# A minibinder on the sheet edge of tRNA-yW synthesizing protein 5

The binder covers an exposed β-sheet edge on tRNA-yW synthesizing protein 5 from therian mammals, along with the valine-rich face beside it and nearby loops. The target sequence may represent a single domain.

Target: MVMDNFLIQVTGKKRVVLFSPRDAQYLYLSGTKSEVLNLDNPDLNKYPLFFKARRFECVLEAGDVLFIPALWFHNVISEEFGVGVNVFWKHLSSECYDKTDTYGNKDPTAASRAIQILDRALKTLEVLPEEYRDFYARRMVLRIQDKAFSSNYE

Starting 67-residue minibinder: MTTFELQITDDDTGKTSILEITVSRDENGKPRATLKRLDIPNSEAVTFDPDEGRVQNDDFLVTLSVN

This is the structural model for those sequences.
């Protein structure tokens, strides 16, 4: 989610598992969602890097409020019937967001454009033999780590 | 029927938004929610259910979840 969120538990109990966006590389993302389905017993044979993602967990009871910052990943693991309310608001100025985003799940416009440009660049590499494509892909990763990452680039 | 009032102040501008959220059940026992902007004079309440999380306005998106 690209917005900040308050999750307000109204009735029942809800177990919430959170992961920082800094751990995105360990979450096996397909688009905006993780391919790891069972967070309590993940298939580490299929998803061996998942154990590196730091897990944050809490239980919400009626009346509890959880703040989930923008870009954080969360999953709700409900053990009983419950009702919650989410209140989302923009973390960035309004012009940064996709104006067609009715559900609050689209990337900021600049990010979407950057991903489209990257996809075209990767397609250009496909005309090269595998060894050359692999070498230049690795160089692209190094440049991204050098220019865009705020801390670790691994 | 449960009613929440959220007061959210933007630290940079000092602008305060006040949301009144009421959660109730319809005649069939299905959860429903109503959102009203108390900081906006004459604002109308918007009712929604878990199947249709909907944007209230450009400032906030409010959804109801049932598990």

The binder's sixth and last strand pairs with the target's edge strand through backbone hydrogen bonds at target Gly82, Gly84, Asn86 and Phe88. Side chains from this strand and the binder's first three cover target Ile8, Val10, Val83, Val85 and Val87.

All structures and binding changes here come from computational prediction, not measurement. Each step makes one or more swaps in the best design so far, called the reference.

## 1. L6I

The L6I variant is predicted to lose affinity for the target. Binder Leu6, in the first strand, packs against target Ile8 and Val87, whereas the isoleucine variant has no reliable docked structure. Since the side chains are isomers, the difficulty is probably shape: isoleucine branches closer to the backbone.

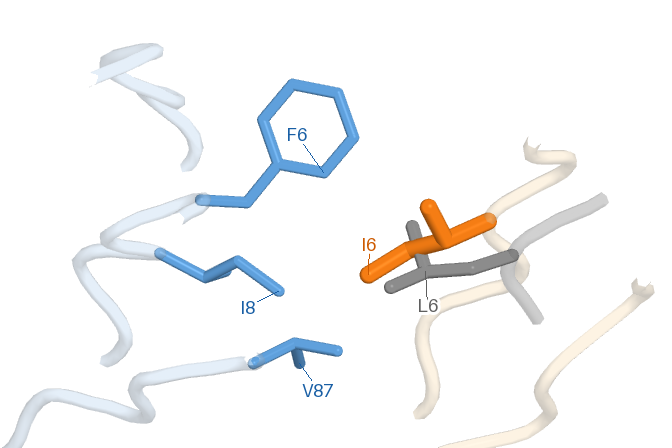
L6I beside target Phe6, Ile8 and Val87, with the old side chain gray, the new one orange and target residues blue. Here and below, any dashes link polar atoms that lie close in one sampled model; the text counts only contacts that most of the models share.

## 2. L64P

L64P weakens the modeled interaction. Binder Leu64 lies in the pairing strand and rests on target Val83, but with proline the complex becomes uncertain. Proline lacks a backbone NH and restricts the chain's geometry, so it may distort the strand as well as shrink the hydrophobic contact.

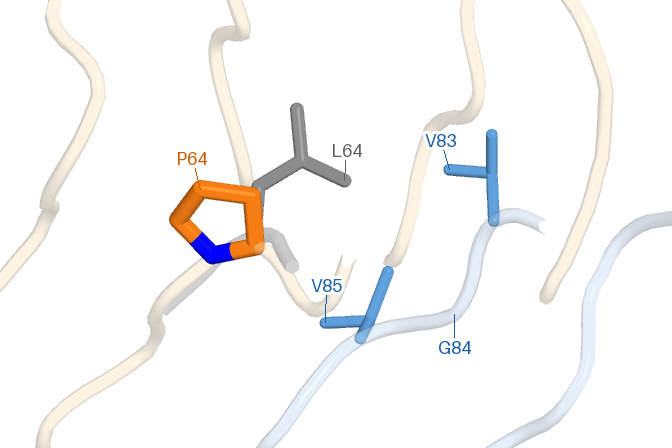
L64P near target Val83, Gly84 and Val85.

## 3. D59S+L64W

The predicted affinity conferred by D59S+L64W trails that of the reference, and no dependable binding arrangement emerges. Binder Asp59, in a loop, only grazes target Phe88, Trp89 and Lys90. Tryptophan may be too bulky for Leu64's place against target Val83, although the swaps cannot be judged separately.

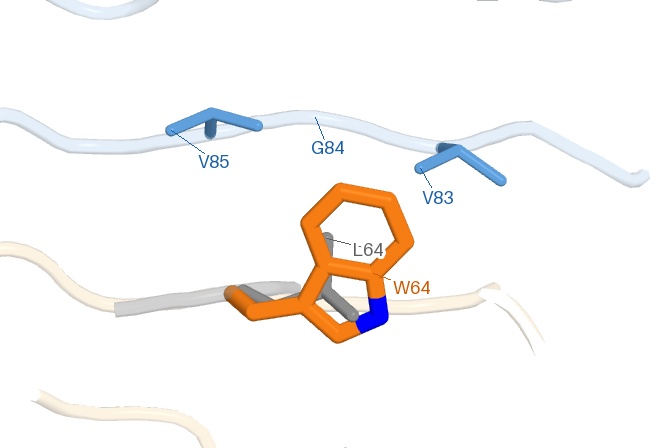
L64W near target Val83, Gly84 and Val85.

## 4. N67I

As modeled, N67I appears to impair binding. The binder's terminal Asn67 hydrogen-bonds to target Lys14, lies against Ser78 and pairs its backbone with Gly82. An isoleucine side chain cannot hydrogen-bond, which may explain why the variant finds no convincing placement against this polar corner.

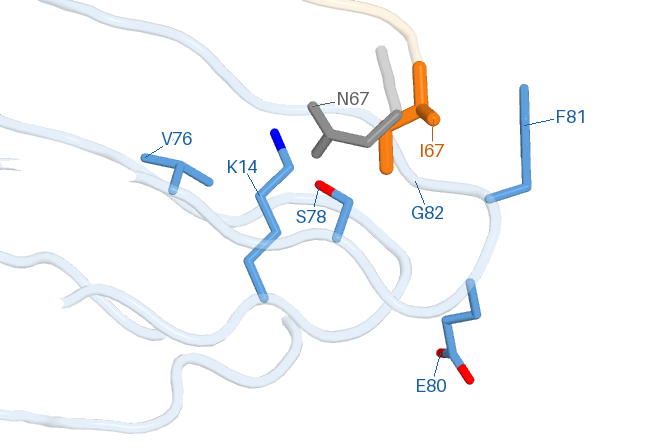
N67I among target Lys14, Ser78, Glu80, Phe81 and Gly82.

## 5. R54L+L64S

The computed effect of R54L+L64S on binding is unfavorable, and the variant's position on the target is unresolved. Binder Arg54 reaches from a loop to target Tyr103; leucine is shorter and uncharged. Serine at 64 offers little hydrophobic surface to target Val83. Either change could be responsible.

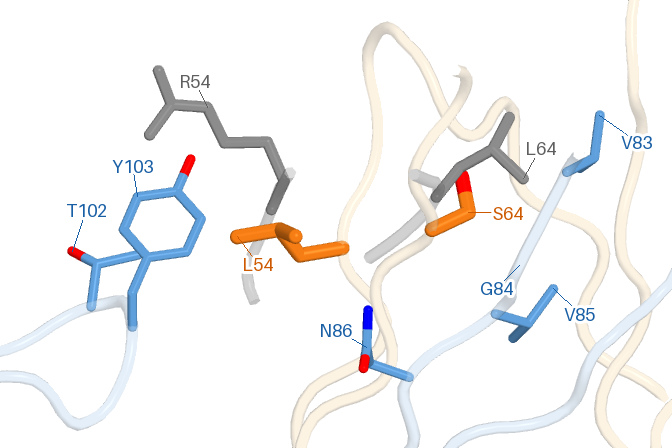
R54L+L64S near target Val83, Val85, Asn86 and Tyr103.

## 6. L61Y+T63A

With L61Y+T63A in place, the target is predicted to be engaged worse than by the reference. In the pairing strand, binder Leu61 packs against target Phe88 and Tyr103, and Thr63 hydrogen-bonds to target Asn86. The variant docks unreliably, perhaps because tyrosine crowds the aromatic rings, because alanine lacks a polar group, or both.

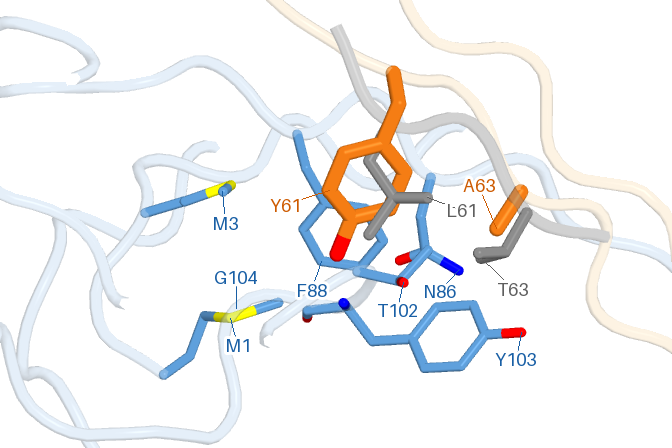
L61Y+T63A near target Met3, Asn86, Phe88 and Tyr103.

## 7. L6H+V62Y

The L6H+V62Y variant is expected to lose affinity, and its bound structure is uncertain. Binder Leu6 and Val62 converge on target Val87 from the first and last strands. A polar histidine and a large tyrosine could each disturb that close aliphatic fit.

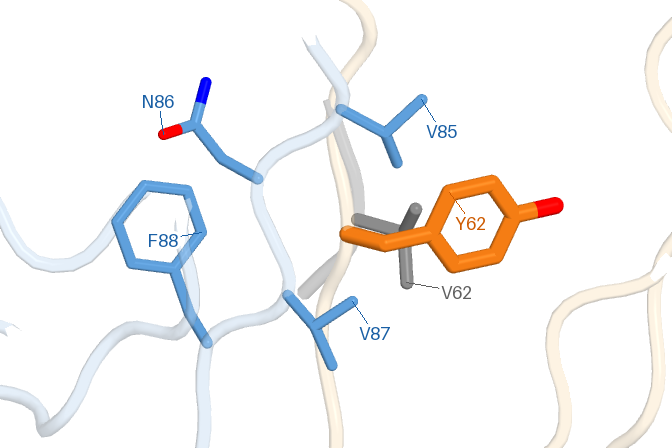
V62Y near target Val85, Asn86, Val87 and Phe88.

## 8. I21F

I21F weakens the predicted interaction. Binder Ile21, in the second strand, sits against target Val85, while phenylalanine yields no trustworthy complex. Both are hydrophobic, so the rigid ring probably fits the available space poorly.

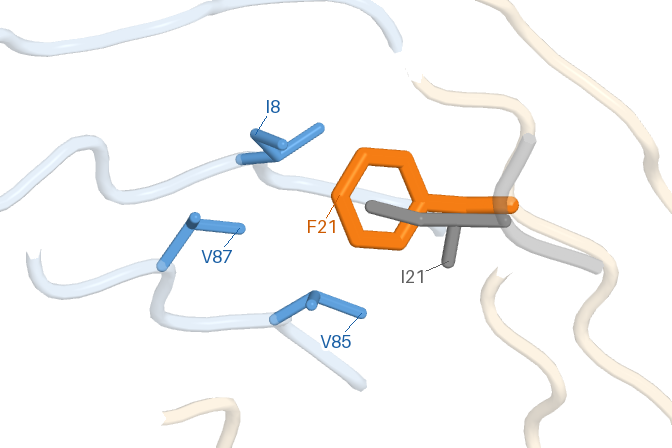
I21F facing target Ile8, Val85 and Val87.

## 9. S65H

The computed affinity conferred by S65H roughly equals that of the reference. Binder Ser65 pairs with target Gly84 and also hydrogen-bonds to that backbone through its hydroxyl. Histidine keeps the pairing and trades the hydroxyl bond for packing on target Gly84 and Val85 and a hydrogen bond to Asn86. Binder Asn67 gains contacts with target Glu80 and Gly82. These additions bring no clear advantage, and the starting design remains the reference.

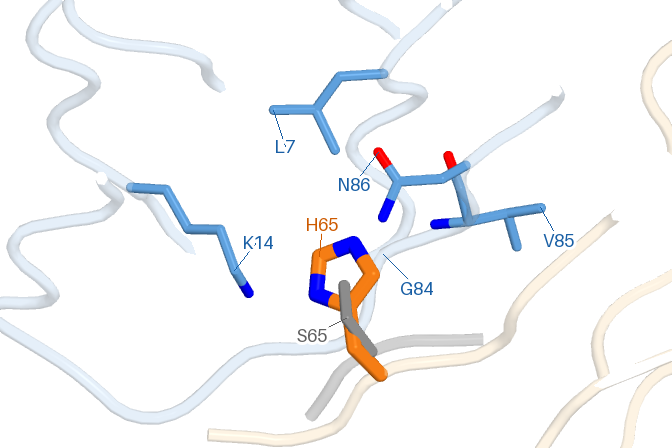
S65H beside target Lys14, Gly84, Val85 and Asn86.

## 10. F4I+I21Q

In the model, F4I+I21Q appears to impair binding, and the variant cannot be placed with confidence. Binder Phe4, in the first strand, covers target Ile8 and Val10, while Ile21 covers target Val85. The smaller side chain at 4 and the polar amide at 21 may both leave this hydrophobic face poorly matched.

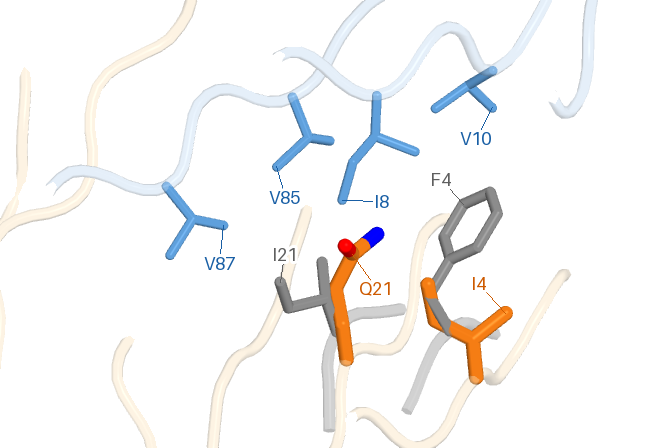
F4I+I21Q, laid onto the earlier design's pose, near target Ile8, Val10, Val85 and Val87.

## 11. P31I+Q56K

The predicted effect of P31I+Q56K on binding is favorable. In the binder's third strand, Ile31 keeps proline's contact with target Val83. In the fifth, Gln56 has no persistent partner, but Lys56 hydrogen-bonds to the backbone of target Asp101. Binder Thr2 also comes to rest on target Val10, and binder Ile8 on target Phe6.

Isoleucine suits a β-strand better than proline, and lysine is a long, flexible hydrogen-bond donor, so either could contribute. Both are carried into the new reference.

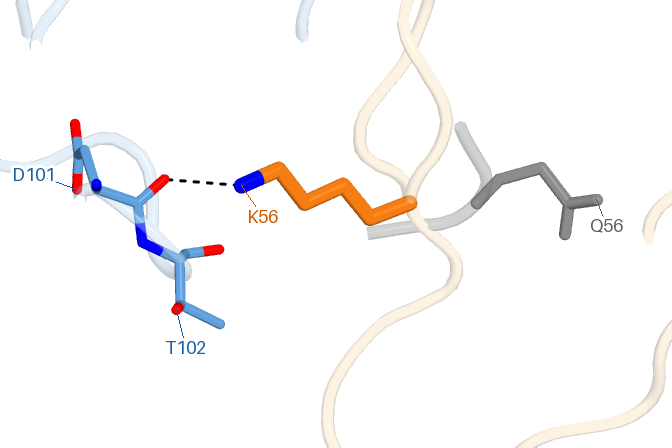
Q56K beside target Asp101 and Thr102.

## 12. T2K

With T2K in place, the target is expected to be engaged worse than by the reference. Near the start of the binder's first strand, lysine retains threonine's packing on target Val10 and adds a hydrogen bond to its backbone. Meanwhile, binder Asn67 loses its packing on target Ser78. These small changes do not clearly explain the decline.

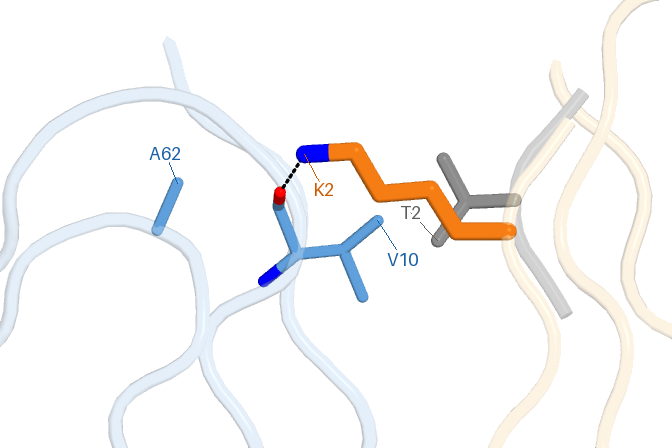
T2K near target Val10 and Ala62.

## 13. T63E

The T63E variant is predicted to gain substantial affinity. Binder Thr63 bonds to target Asn86 through both backbone and side chain, and in this reference it also touches target Phe88. Glutamate keeps the Asn86 bonds and gives up the Phe88 contact. Binder Arg54 now packs on target Phe88 and Met1, and binder Ile31 reaches target Phe81.

A carboxylate is a good acceptor for an asparagine amide, and removing threonine's branch may let Arg54 settle against the target. T63E joins the reference.

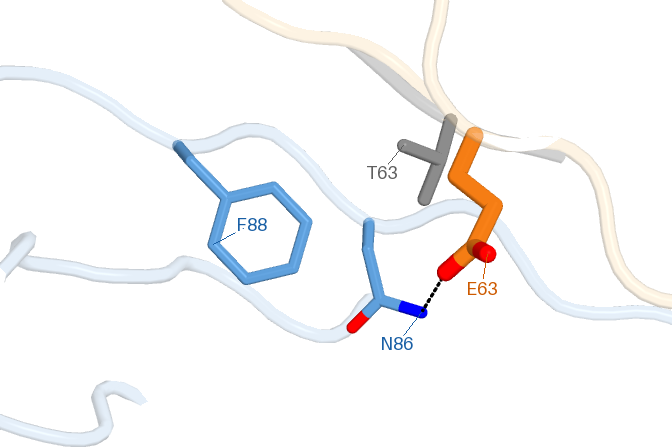
T63E beside target Asn86 and Phe88.

## 14. R54W+L61N

R54W+L61N greatly weakens the modeled interaction. Binder Arg54 packs on target Met1, Phe88 and Tyr103 and hydrogen-bonds to Asn105 and the Tyr103 backbone. Tryptophan lies against target Phe88, Thr102 and Tyr103 but loses Met1 and those bonds. Binder Asn61 keeps leucine's Phe88 contacts and bonds to the target Thr102 backbone, while abandoning Met3 and Tyr103.

Packing also shifts farther away, with binder Ile31 leaving target Phe81. The new contacts seem a poor exchange for arginine's polar reach and leucine's hydrophobic fit, though neither swap is isolated.

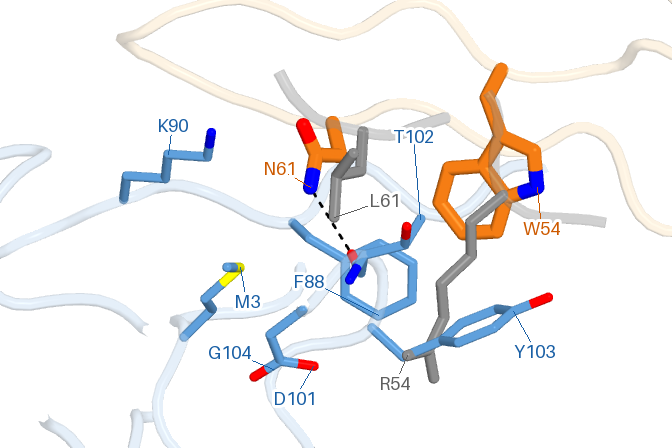
R54W+L61N among target Met3, Phe88, Thr102 and Tyr103.

## 15. E63V

The predicted affinity conferred by E63V falls far below that of the reference. Binder Val63 preserves the backbone pairing with target Asn86 and packs on Phe88, but cannot make glutamate's side-chain hydrogen bond. Binder Arg54 loses target Met1, Ile31 loses target Phe81, and Phe4 shifts from target Val85 to Val10. Hydrophobic contact at position 63 appears not to replace what glutamate provides.

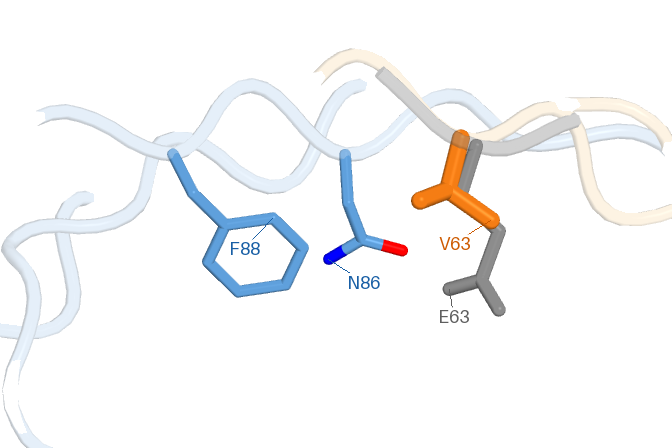
E63V beside target Asn86 and Phe88.

## 16. N42D+E63T

As modeled, N42D+E63T appears to impair binding severely. Binder loop position 42 has no lasting target contact with either residue. Thr63 keeps the hydrogen bonds to target Asn86 and again touches Phe88, while binder Arg54 loses target Met1 and Ile31 loses target Phe81.

This largely reverses step 13, pointing to position 63, although a contribution from N42D cannot be excluded. Since threonine also bonds to Asn86, glutamate's advantage probably involves its length, charge or unbranched base.

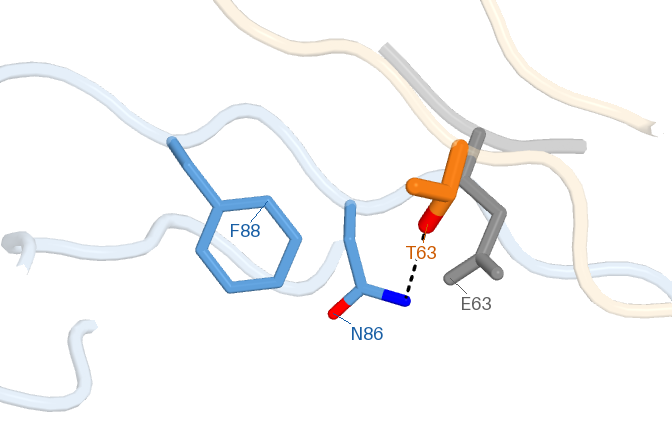
E63T beside target Asn86 and Phe88.

## 17. I8T

The computed effect of I8T on binding is unfavorable. Binder Ile8, in the first strand, packs against target Phe6 and Trp89; threonine merely brushes Trp89. Among other shifts, binder Glu63 loses its side-chain bond to target Asn86 and Ile31 leaves target Phe81. The smaller, polar residue probably covers the aromatic patch too thinly, loosening the wider fit.

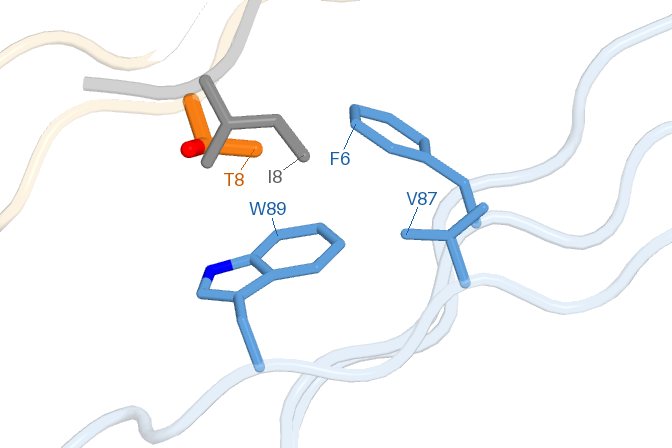
I8T near target Phe6, Val87 and Trp89.

## 18. S65Q

With S65Q in place, the target is predicted to be engaged about as well as by the reference. Glutamine at binder position 65 keeps the backbone pairing with target Gly84 and adds hydrogen bonds to Lys14 and Asn86, while binder Arg54 loses its bond to target Asn105. As with histidine, extra polar contacts yield no net benefit, perhaps because they only replace bonds to water. Serine stays.

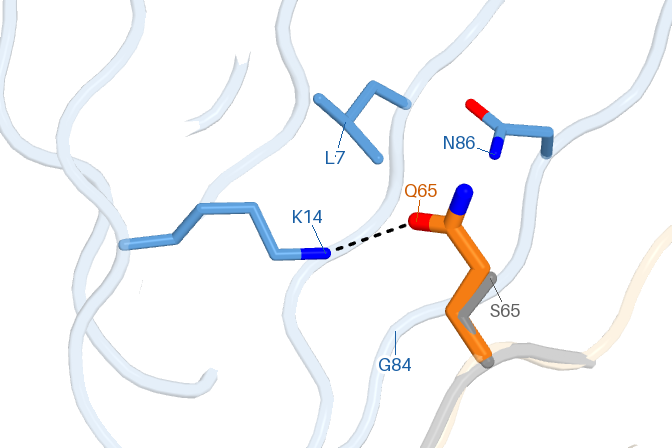
S65Q near target Lys14, Gly84 and Asn86.

## 19. Q7A

The Q7A variant is expected to keep about the affinity of the reference. Neither glutamine nor alanine at binder position 7 makes steady contact with the target. Strand side chains alternate in direction, so this one probably points away from the surface that binder Leu6 and Ile8 engage. The swap is not retained.

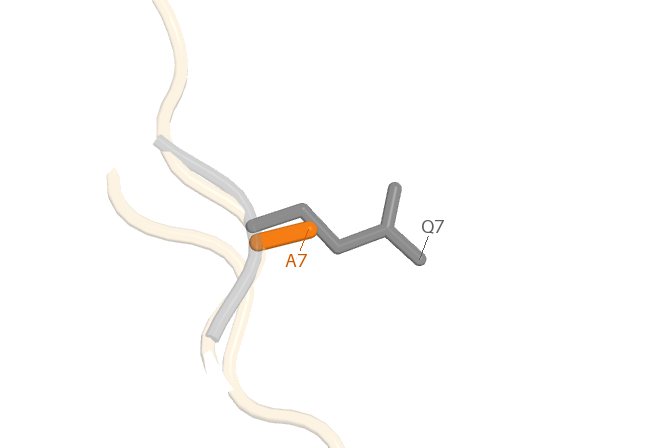
Q7A, with no target residue close enough to be drawn.

## What the predictions favor

The best design is the reference from step 13, carrying P31I+Q56K+T63E. It forms a confidently modeled complex and is predicted to bind far better than the starting design.

Final sequence: MTTFELQITDDDTGKTSILEITVSRDENGKIRATLKRLDIPNSEAVTFDPDEGRVKNDDFLVELSVN

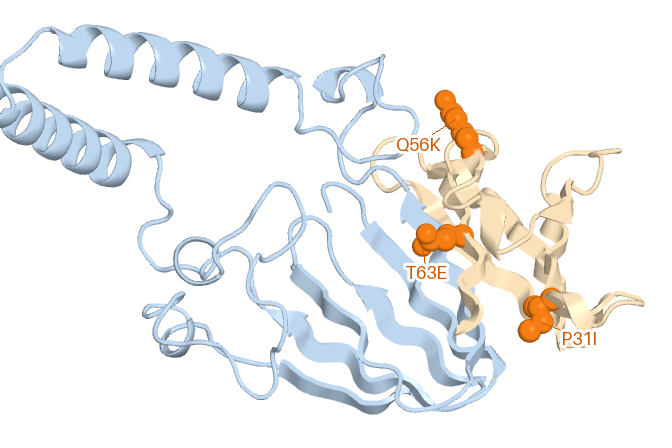
The final complex, with the target pale blue, the binder pale orange and side chains that differ from the start as orange spheres.

The predictions favor an unbroken binder strand paired with target Gly82 through Phe88, with closely fitted hydrophobic side chains alongside. Binder Leu6, Ile21, Val62 and Leu64 suit the target's valines, Phe4 covers target Ile8 and Val85, and binder Ile8 and Leu61 meet its aromatic rings. Ile31 reaches target Phe81 and Val83. It arrives together with Lys56, whose bond to target Asp101 does not persist in the final model.

Among polar positions, the clearest preference is glutamate at binder 63, opposite target Asn86. The models also favor keeping Asn67 near target Ser78 and, less certainly, Arg54 against the target loop bearing Tyr103 and Asn105. Binder positions 7 and 65 tolerate the alternatives tried.

The predictions argue against proline in the pairing strand, valine or threonine at 63, lysine at 2, and bulkier, more polar or differently branched residues in the fitted hydrophobic positions. On this surface, an added hydrogen bond is not by itself a sign of better predicted binding.